Student: What surface does the binder cover on our target, phosphopantetheine adenylyltransferase from Bacteroidales?

Target: MSKTALFPGTFNPFTIGHYSLVKRALTIFDKVIIAIGINSTKENNLDEIEENKKQIADLFKNENVKVITYTNLTADIVKAEKASCIVRGIRGISDYEYEKNMADINKELFEIETVFLFSDLKYAHISSSLIRELKRFGKEYKHLLPES

Starting binder: RFDRRYKLRIFRKLIRAYRRLRRSGGPNPDDVFERVRRELKKILKYLADDDDDDDDDPLVRRFKRALRKFLKKGGPSLRDLLKIIRLLILLLES

Tutor: A largely hydrophobic helical patch, including Tyr98, Met102, Ile105, Leu109 and Phe110, plus nearby Leu73 and Thr74, bordered by acidic Asp76 and Glu108. The binder mainly uses helices 1 and 4. Every structure and binding outcome here comes from prediction, not measurement.

Student: I'll name binder swaps, then the target residues contacted beforehand. What about F11M+R86I+L92I+S94A? Phe11 touches Ile105, Arg86 meets Leu73 and Asp76, Leu92 meets Tyr98 and Met102, and Ser94 has no steady partner.

Tutor: Predicted affinity is much lower, with no reliable pose. Losing the salt bridge to Asp76 may contribute.

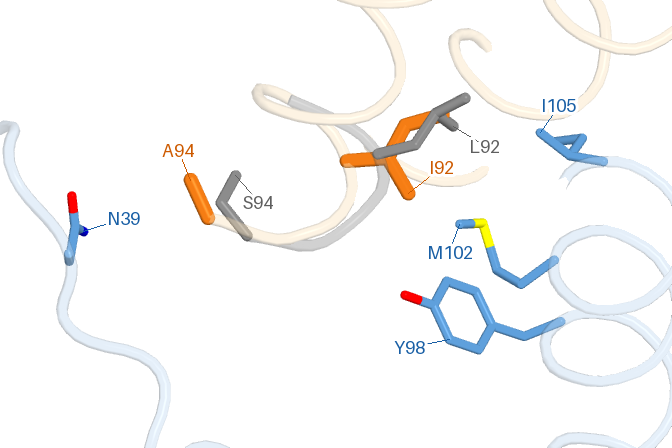
L92I and S94A near target Tyr98 and Met102, with old side chains gray, new ones orange and target residues blue. In every panel, a dashed line is a polar contact in that particular model; the description keeps to bonds found in a majority of the models.

Student: And L8A+F11L+R86K+L90H? Leu8 touches Asn101, Phe11 Ile105, Arg86 Leu73 and Asp76, and Leu90 Leu73.

Tutor: This mutant is expected to be a weaker binder. His90 hydrogen-bonds to the target's Thr71 backbone, but Lys86, though still positive, loses the Asp76 salt bridge, a possible cause.

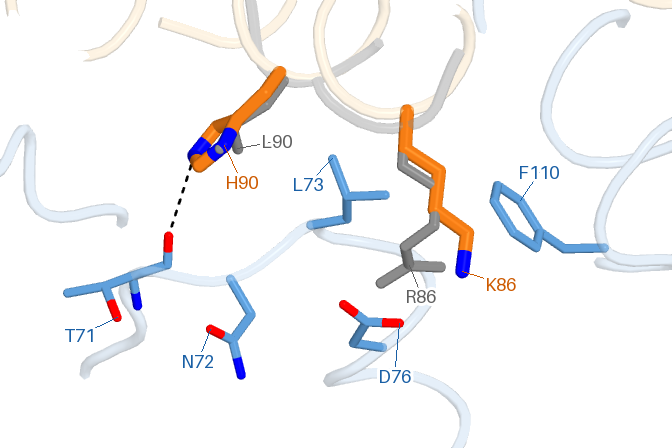
L90H and R86K near target Thr71, Leu73 and Asp76.

Student: F11W+I15V+R19P+E93P? Phe11 touches Ile105, Ile15 touches Leu109, Arg19 pairs with Glu108, and Glu93 lies against Leu73 while hydrogen-bonding to Thr74.

Tutor: Predicted affinity falls sharply, and placement is uncertain. The prolines remove polar contacts and probably disrupt both helices.

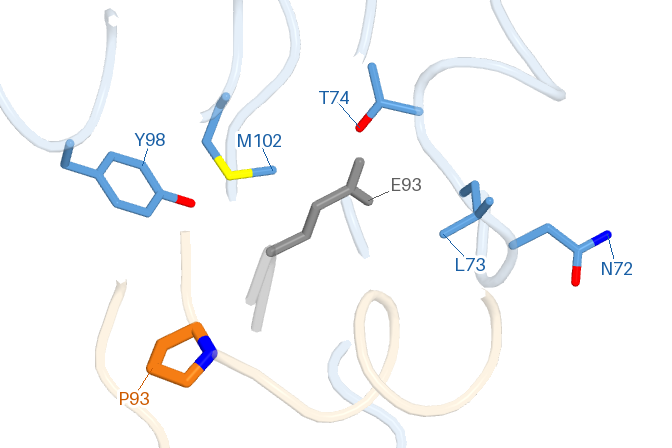
E93P, overlaid on the earlier pose, near target Thr74.

Student: R4W+E93S? Arg4 rests on Tyr98, and Glu93 holds Thr74.

Tutor: A weaker binder is expected. Trp4 packs against the target's Glu97 and Tyr98, but Ser93 loses the Thr74 hydrogen bonds, probably being too short.

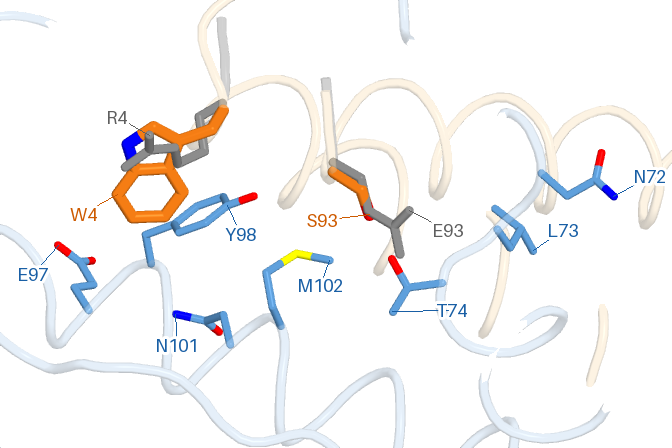
E93S and R4W near target Thr74, Glu97 and Tyr98.

Student: R12A+I85M? Arg12 forms a salt bridge with Glu108, while Ile85 grazes Leu109.

Tutor: Predicted affinity is higher, making this the current lead. Ala12 has no steady contact, but the binder's Met85, Phe11 and Tyr18 now pack against Leu109, and its Ile15 reaches Glu108. Burying that leucine may outweigh the lost bridge, though neither swap is isolated.

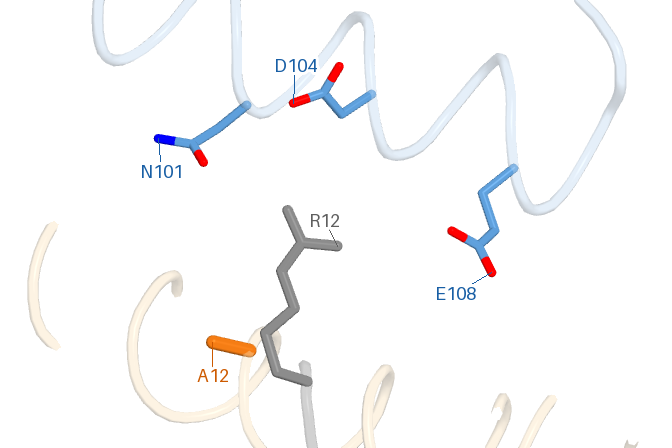
R12A near target Glu108.

Student: From that lead, I15V+Y18R+L90I+E93D? Ile15 touches Glu108 and Leu109, Tyr18 Leu109, Leu90 Asn72 and Leu73, and Glu93 Thr74.

Tutor: It is expected to be a much weaker binder, without a dependable pose. Aspartate keeps the charge but may lack the reach, and arginine seems ill-suited to covering leucine.

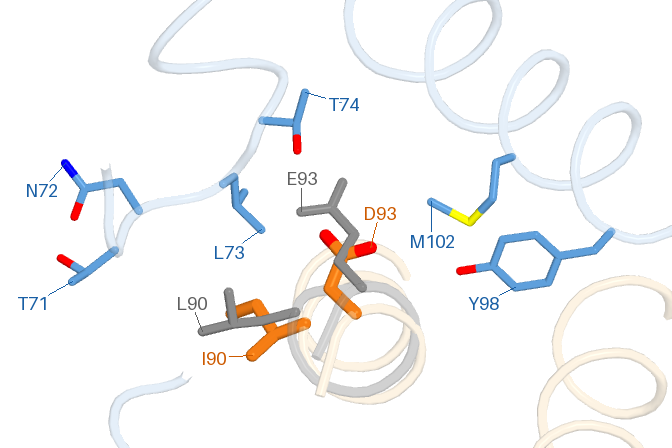
E93D and L90I near target Leu73 and Thr74.

Student: R4S+I15L+I89Y+E93S? Arg4 touches Tyr98, Ile15 Glu108 and Leu109, and Glu93 Thr74, while Ile89 sits among Leu73, Ile105 and Phe110.

Tutor: Predicted affinity is far lower, and no convincing complex emerges. Tyrosine may crowd that hydrophobic cluster.

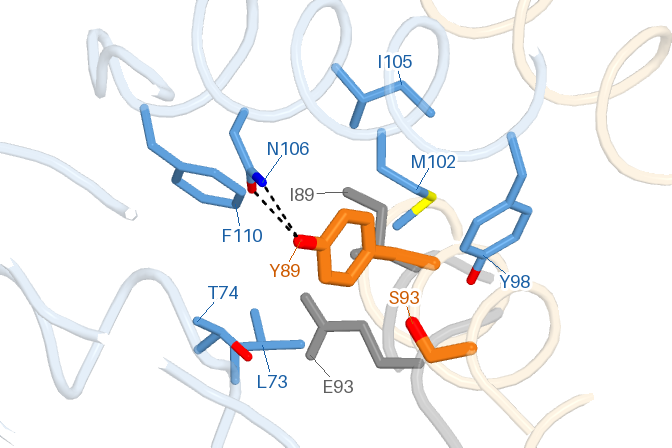
I89Y and E93S near target Leu73, Thr74 and Phe110.

Student: R4K+L82Q+R86Y+E93Q? Arg4 touches Tyr98, Leu82 Leu109, Arg86 Leu73 and Asp76, and Glu93 Thr74.

Tutor: Expect a far weaker binder. Gln93 still hydrogen-bonds to Thr74 and adds the target's Asn72 backbone, but Gln82 leaves Leu109 and Tyr86 loses the Asp76 bridge. Those losses may dominate.

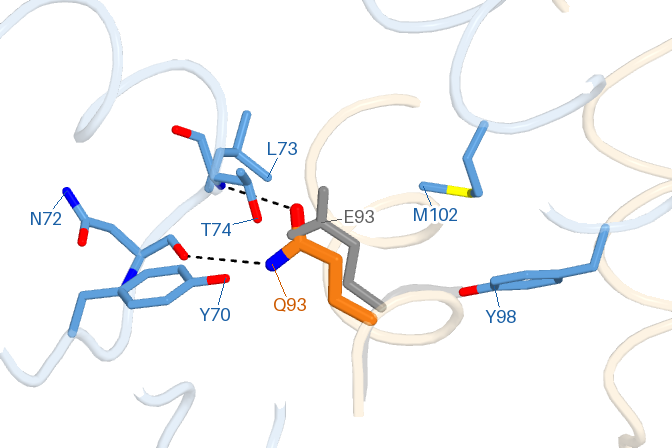
E93Q near target Asn72 and Thr74.

Student: R19H+P58Y+L82V+E93M? Arg19 pairs with Glu108, Pro58 touches Thr41, Leu82 Leu109, and Glu93 Thr74.

Tutor: Predicted affinity drops steeply, leaving the pose unresolved. Mostly neutral histidine and nonpolar methionine probably cannot replace the original polar links.

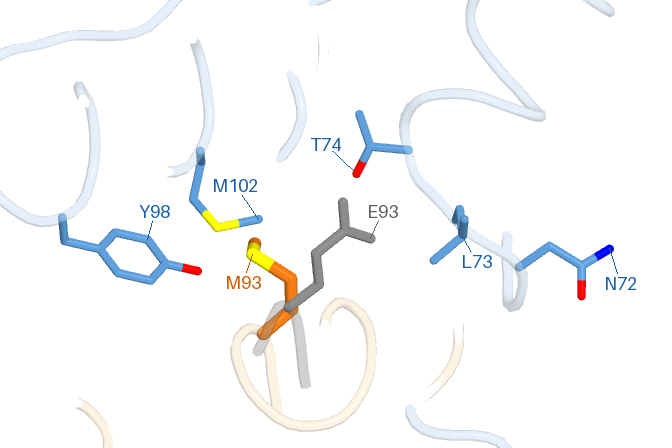
E93M, overlaid on the earlier pose, near target Thr74.

Student: F11K+R22M+L82I+L92W? Phe11 covers Ile105 and Leu109, Arg22 grazes Glu108, Leu82 touches Leu109, and Leu92 meets Tyr98 and Met102.

Tutor: A much weaker binder is expected, with no trustworthy placement. Lysine's charge beside hydrophobic residues, or tryptophan's bulk, could be responsible.

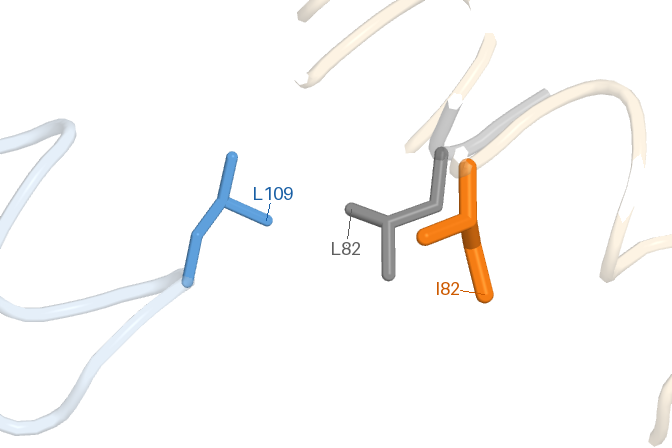
L82I, overlaid on the earlier pose, near target Leu109.

Student: L8P+Y18M+L92M+E93R? Leu8 touches Asn101, Tyr18 Leu109, Leu92 Tyr98 and Met102, and Glu93 Thr74.

Tutor: Predicted affinity is much lower, and the binder finds no clear position. Proline may distort helix 1, while arginine is a poor substitute for a hydrogen-bond acceptor.

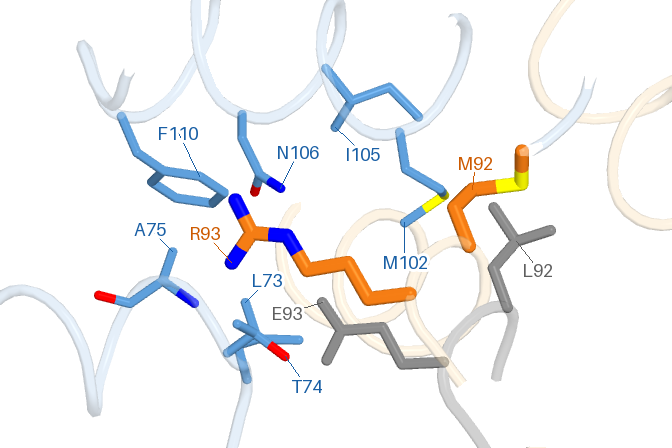
E93R and L92M, overlaid on the earlier pose, near target Thr74 and Met102.

Student: F11A+D50N+S77T+I89V? Phe11 covers Ile105 and Leu109, and Ile89 touches Leu73, Ile105 and Phe110. Asp50 and Ser77 lack steady partners.

Tutor: This is expected to be a stronger binder and becomes the current lead. Ala11 only grazes Ile105, Val89 keeps just Leu73, and the binder's Leu82 leaves Leu109. However, its Ile15 gains Ile105 and its Arg86 gains Phe110. Smaller side chains may let neighbors settle in, though no single swap can be credited.

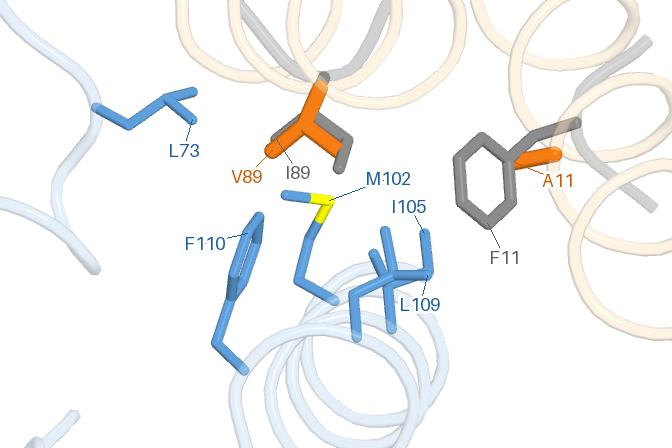
I89V and F11A near target Leu73, Ile105 and Phe110.

Student: Building on that, L8A+L90Y? Leu8 touches Asn101, and Leu90 Leu73.

Tutor: Predicted affinity is far lower. Ala8 hardly reaches Asn101, while Tyr90 touches Asn72 and Leu73. Lost packing or an awkward ring could explain it.

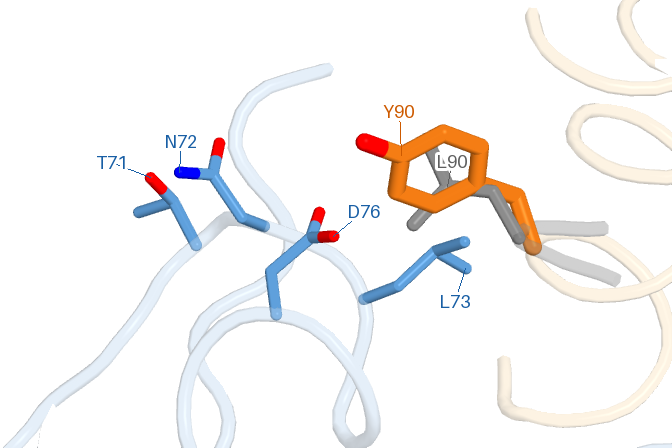
L90Y near target Asn72 and Leu73.

Student: L8S+D57E+L90A+E93Y? Leu8 touches Asn101, Asp57 grazes Thr41, Leu90 touches Leu73, and Glu93 Thr74.

Tutor: It is expected to be a much weaker binder, with an unreliable pose. Shrinking both leucines and replacing the glutamate probably removes too much support.

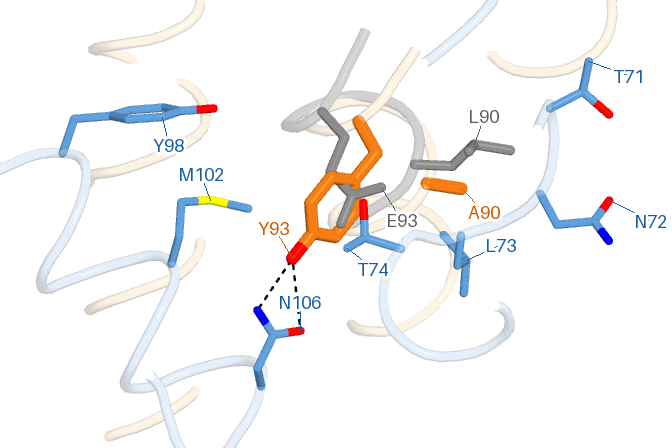
E93Y and L90A near target Leu73 and Thr74.

Student: Y18A+P27G? Tyr18 rests on Leu109, and Pro27, in a loop, has no steady partner.

Tutor: Predicted affinity is lower. Ala18 loses Leu109, although the binder's Arg5 gains a salt bridge to Glu97. Uncovering the leucine may be the cost, or glycine may loosen the loop.

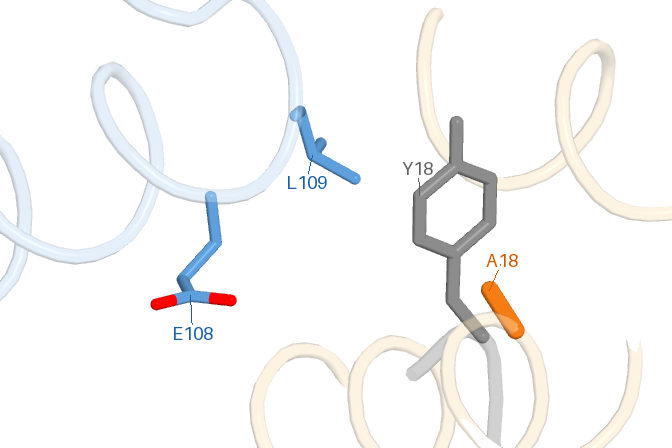
Y18A near target Glu108 and Leu109.

Student: P58V+V89F? Pro58 touches Thr41, and Val89 Leu73.

Tutor: A far weaker binder is expected. Val58 keeps Thr41. Phe89 reaches Ile105, Leu109 and Phe110 but gives up Leu73, and the binder's Arg86 loses Phe110. The ring may displace better packing.

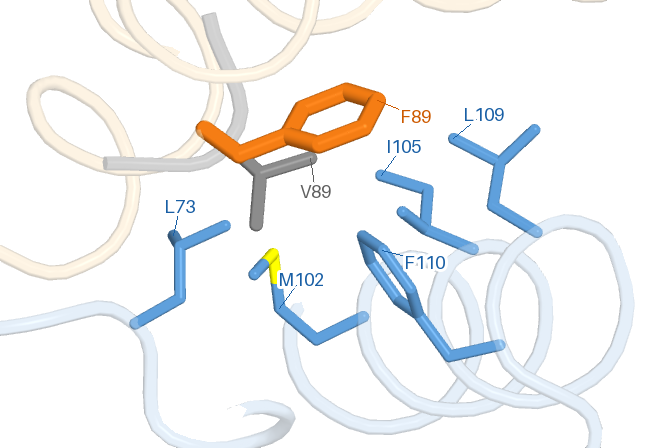
V89F near target Leu73, Ile105, Leu109 and Phe110.

Student: L59A+L92E? Leu59 grazes Thr41, while Leu92 packs against Met102 and makes a backbone hydrogen bond to Tyr98.

Tutor: Predicted affinity plunges, and no credible pose remains. Burying a charge beside methionine is probably costly.

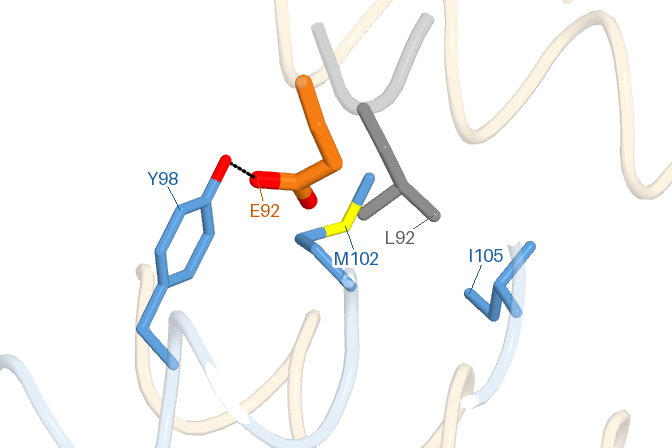
L92E near target Tyr98 and Met102.

Student: D57T+M85H? Asp57 grazes Thr41, and Met85 covers Leu109.

Tutor: Expect a much weaker binder, again without a settled pose. Polar, stiffer histidine may fit that leucine poorly.

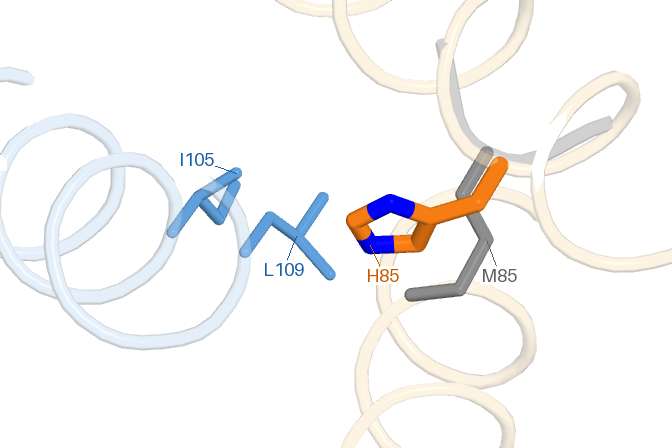
M85H, overlaid on the earlier pose, near target Ile105 and Leu109.

Student: Which design is best overall?

Tutor: The current lead, carrying R12A+I85M and F11A+D50N+S77T+I89V. Its modelled interface is confident, and its predicted affinity is higher than the starting design's.

Final binder: RFDRRYKLRIAAKLIRAYRRLRRSGGPNPDDVFERVRRELKKILKYLADNDDDDDDDPLVRRFKRALRKFLKKGGPTLRDLLKIMRLLVLLLES

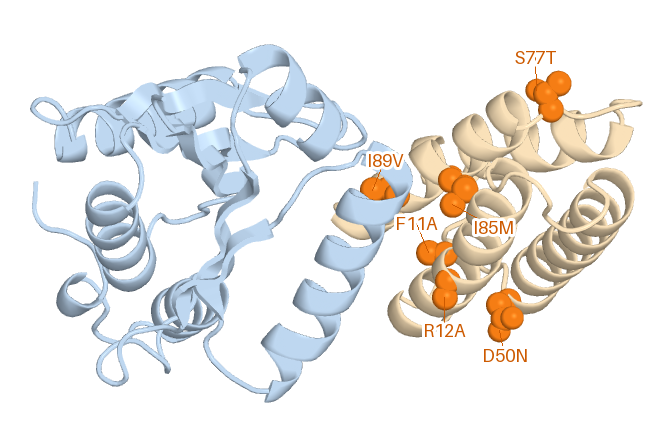
The final complex, target pale blue and binder pale orange, with side chains changed from the start as orange spheres.

Student: So what does this target want?

Tutor: The predictions favor hydrophobic cover for the target's Leu109 from binder Ile15, Tyr18 and Met85, with Ile15 also reaching Ile105. They favor binder Val89 and Leu90 against Leu73, Leu92 against Met102, Leu8 against Asn101, and room for small residues at binder positions 11 and 12. Arg4 and Pro58 rest on the target's Tyr98 and Thr41.

They also favor long polar side chains: binder Arg19 and Arg86 pairing with Glu108 and Asp76, and binder Glu93 hydrogen-bonding to Thr74. Every mutant replacing Glu93 has lower predicted affinity, though each carries other swaps, so single-position lessons remain inferences. The predictions argue against new prolines within helices, aromatic rings at binder positions 89 and 90, and charged or polar replacements for the residues covering the hydrophobic patch.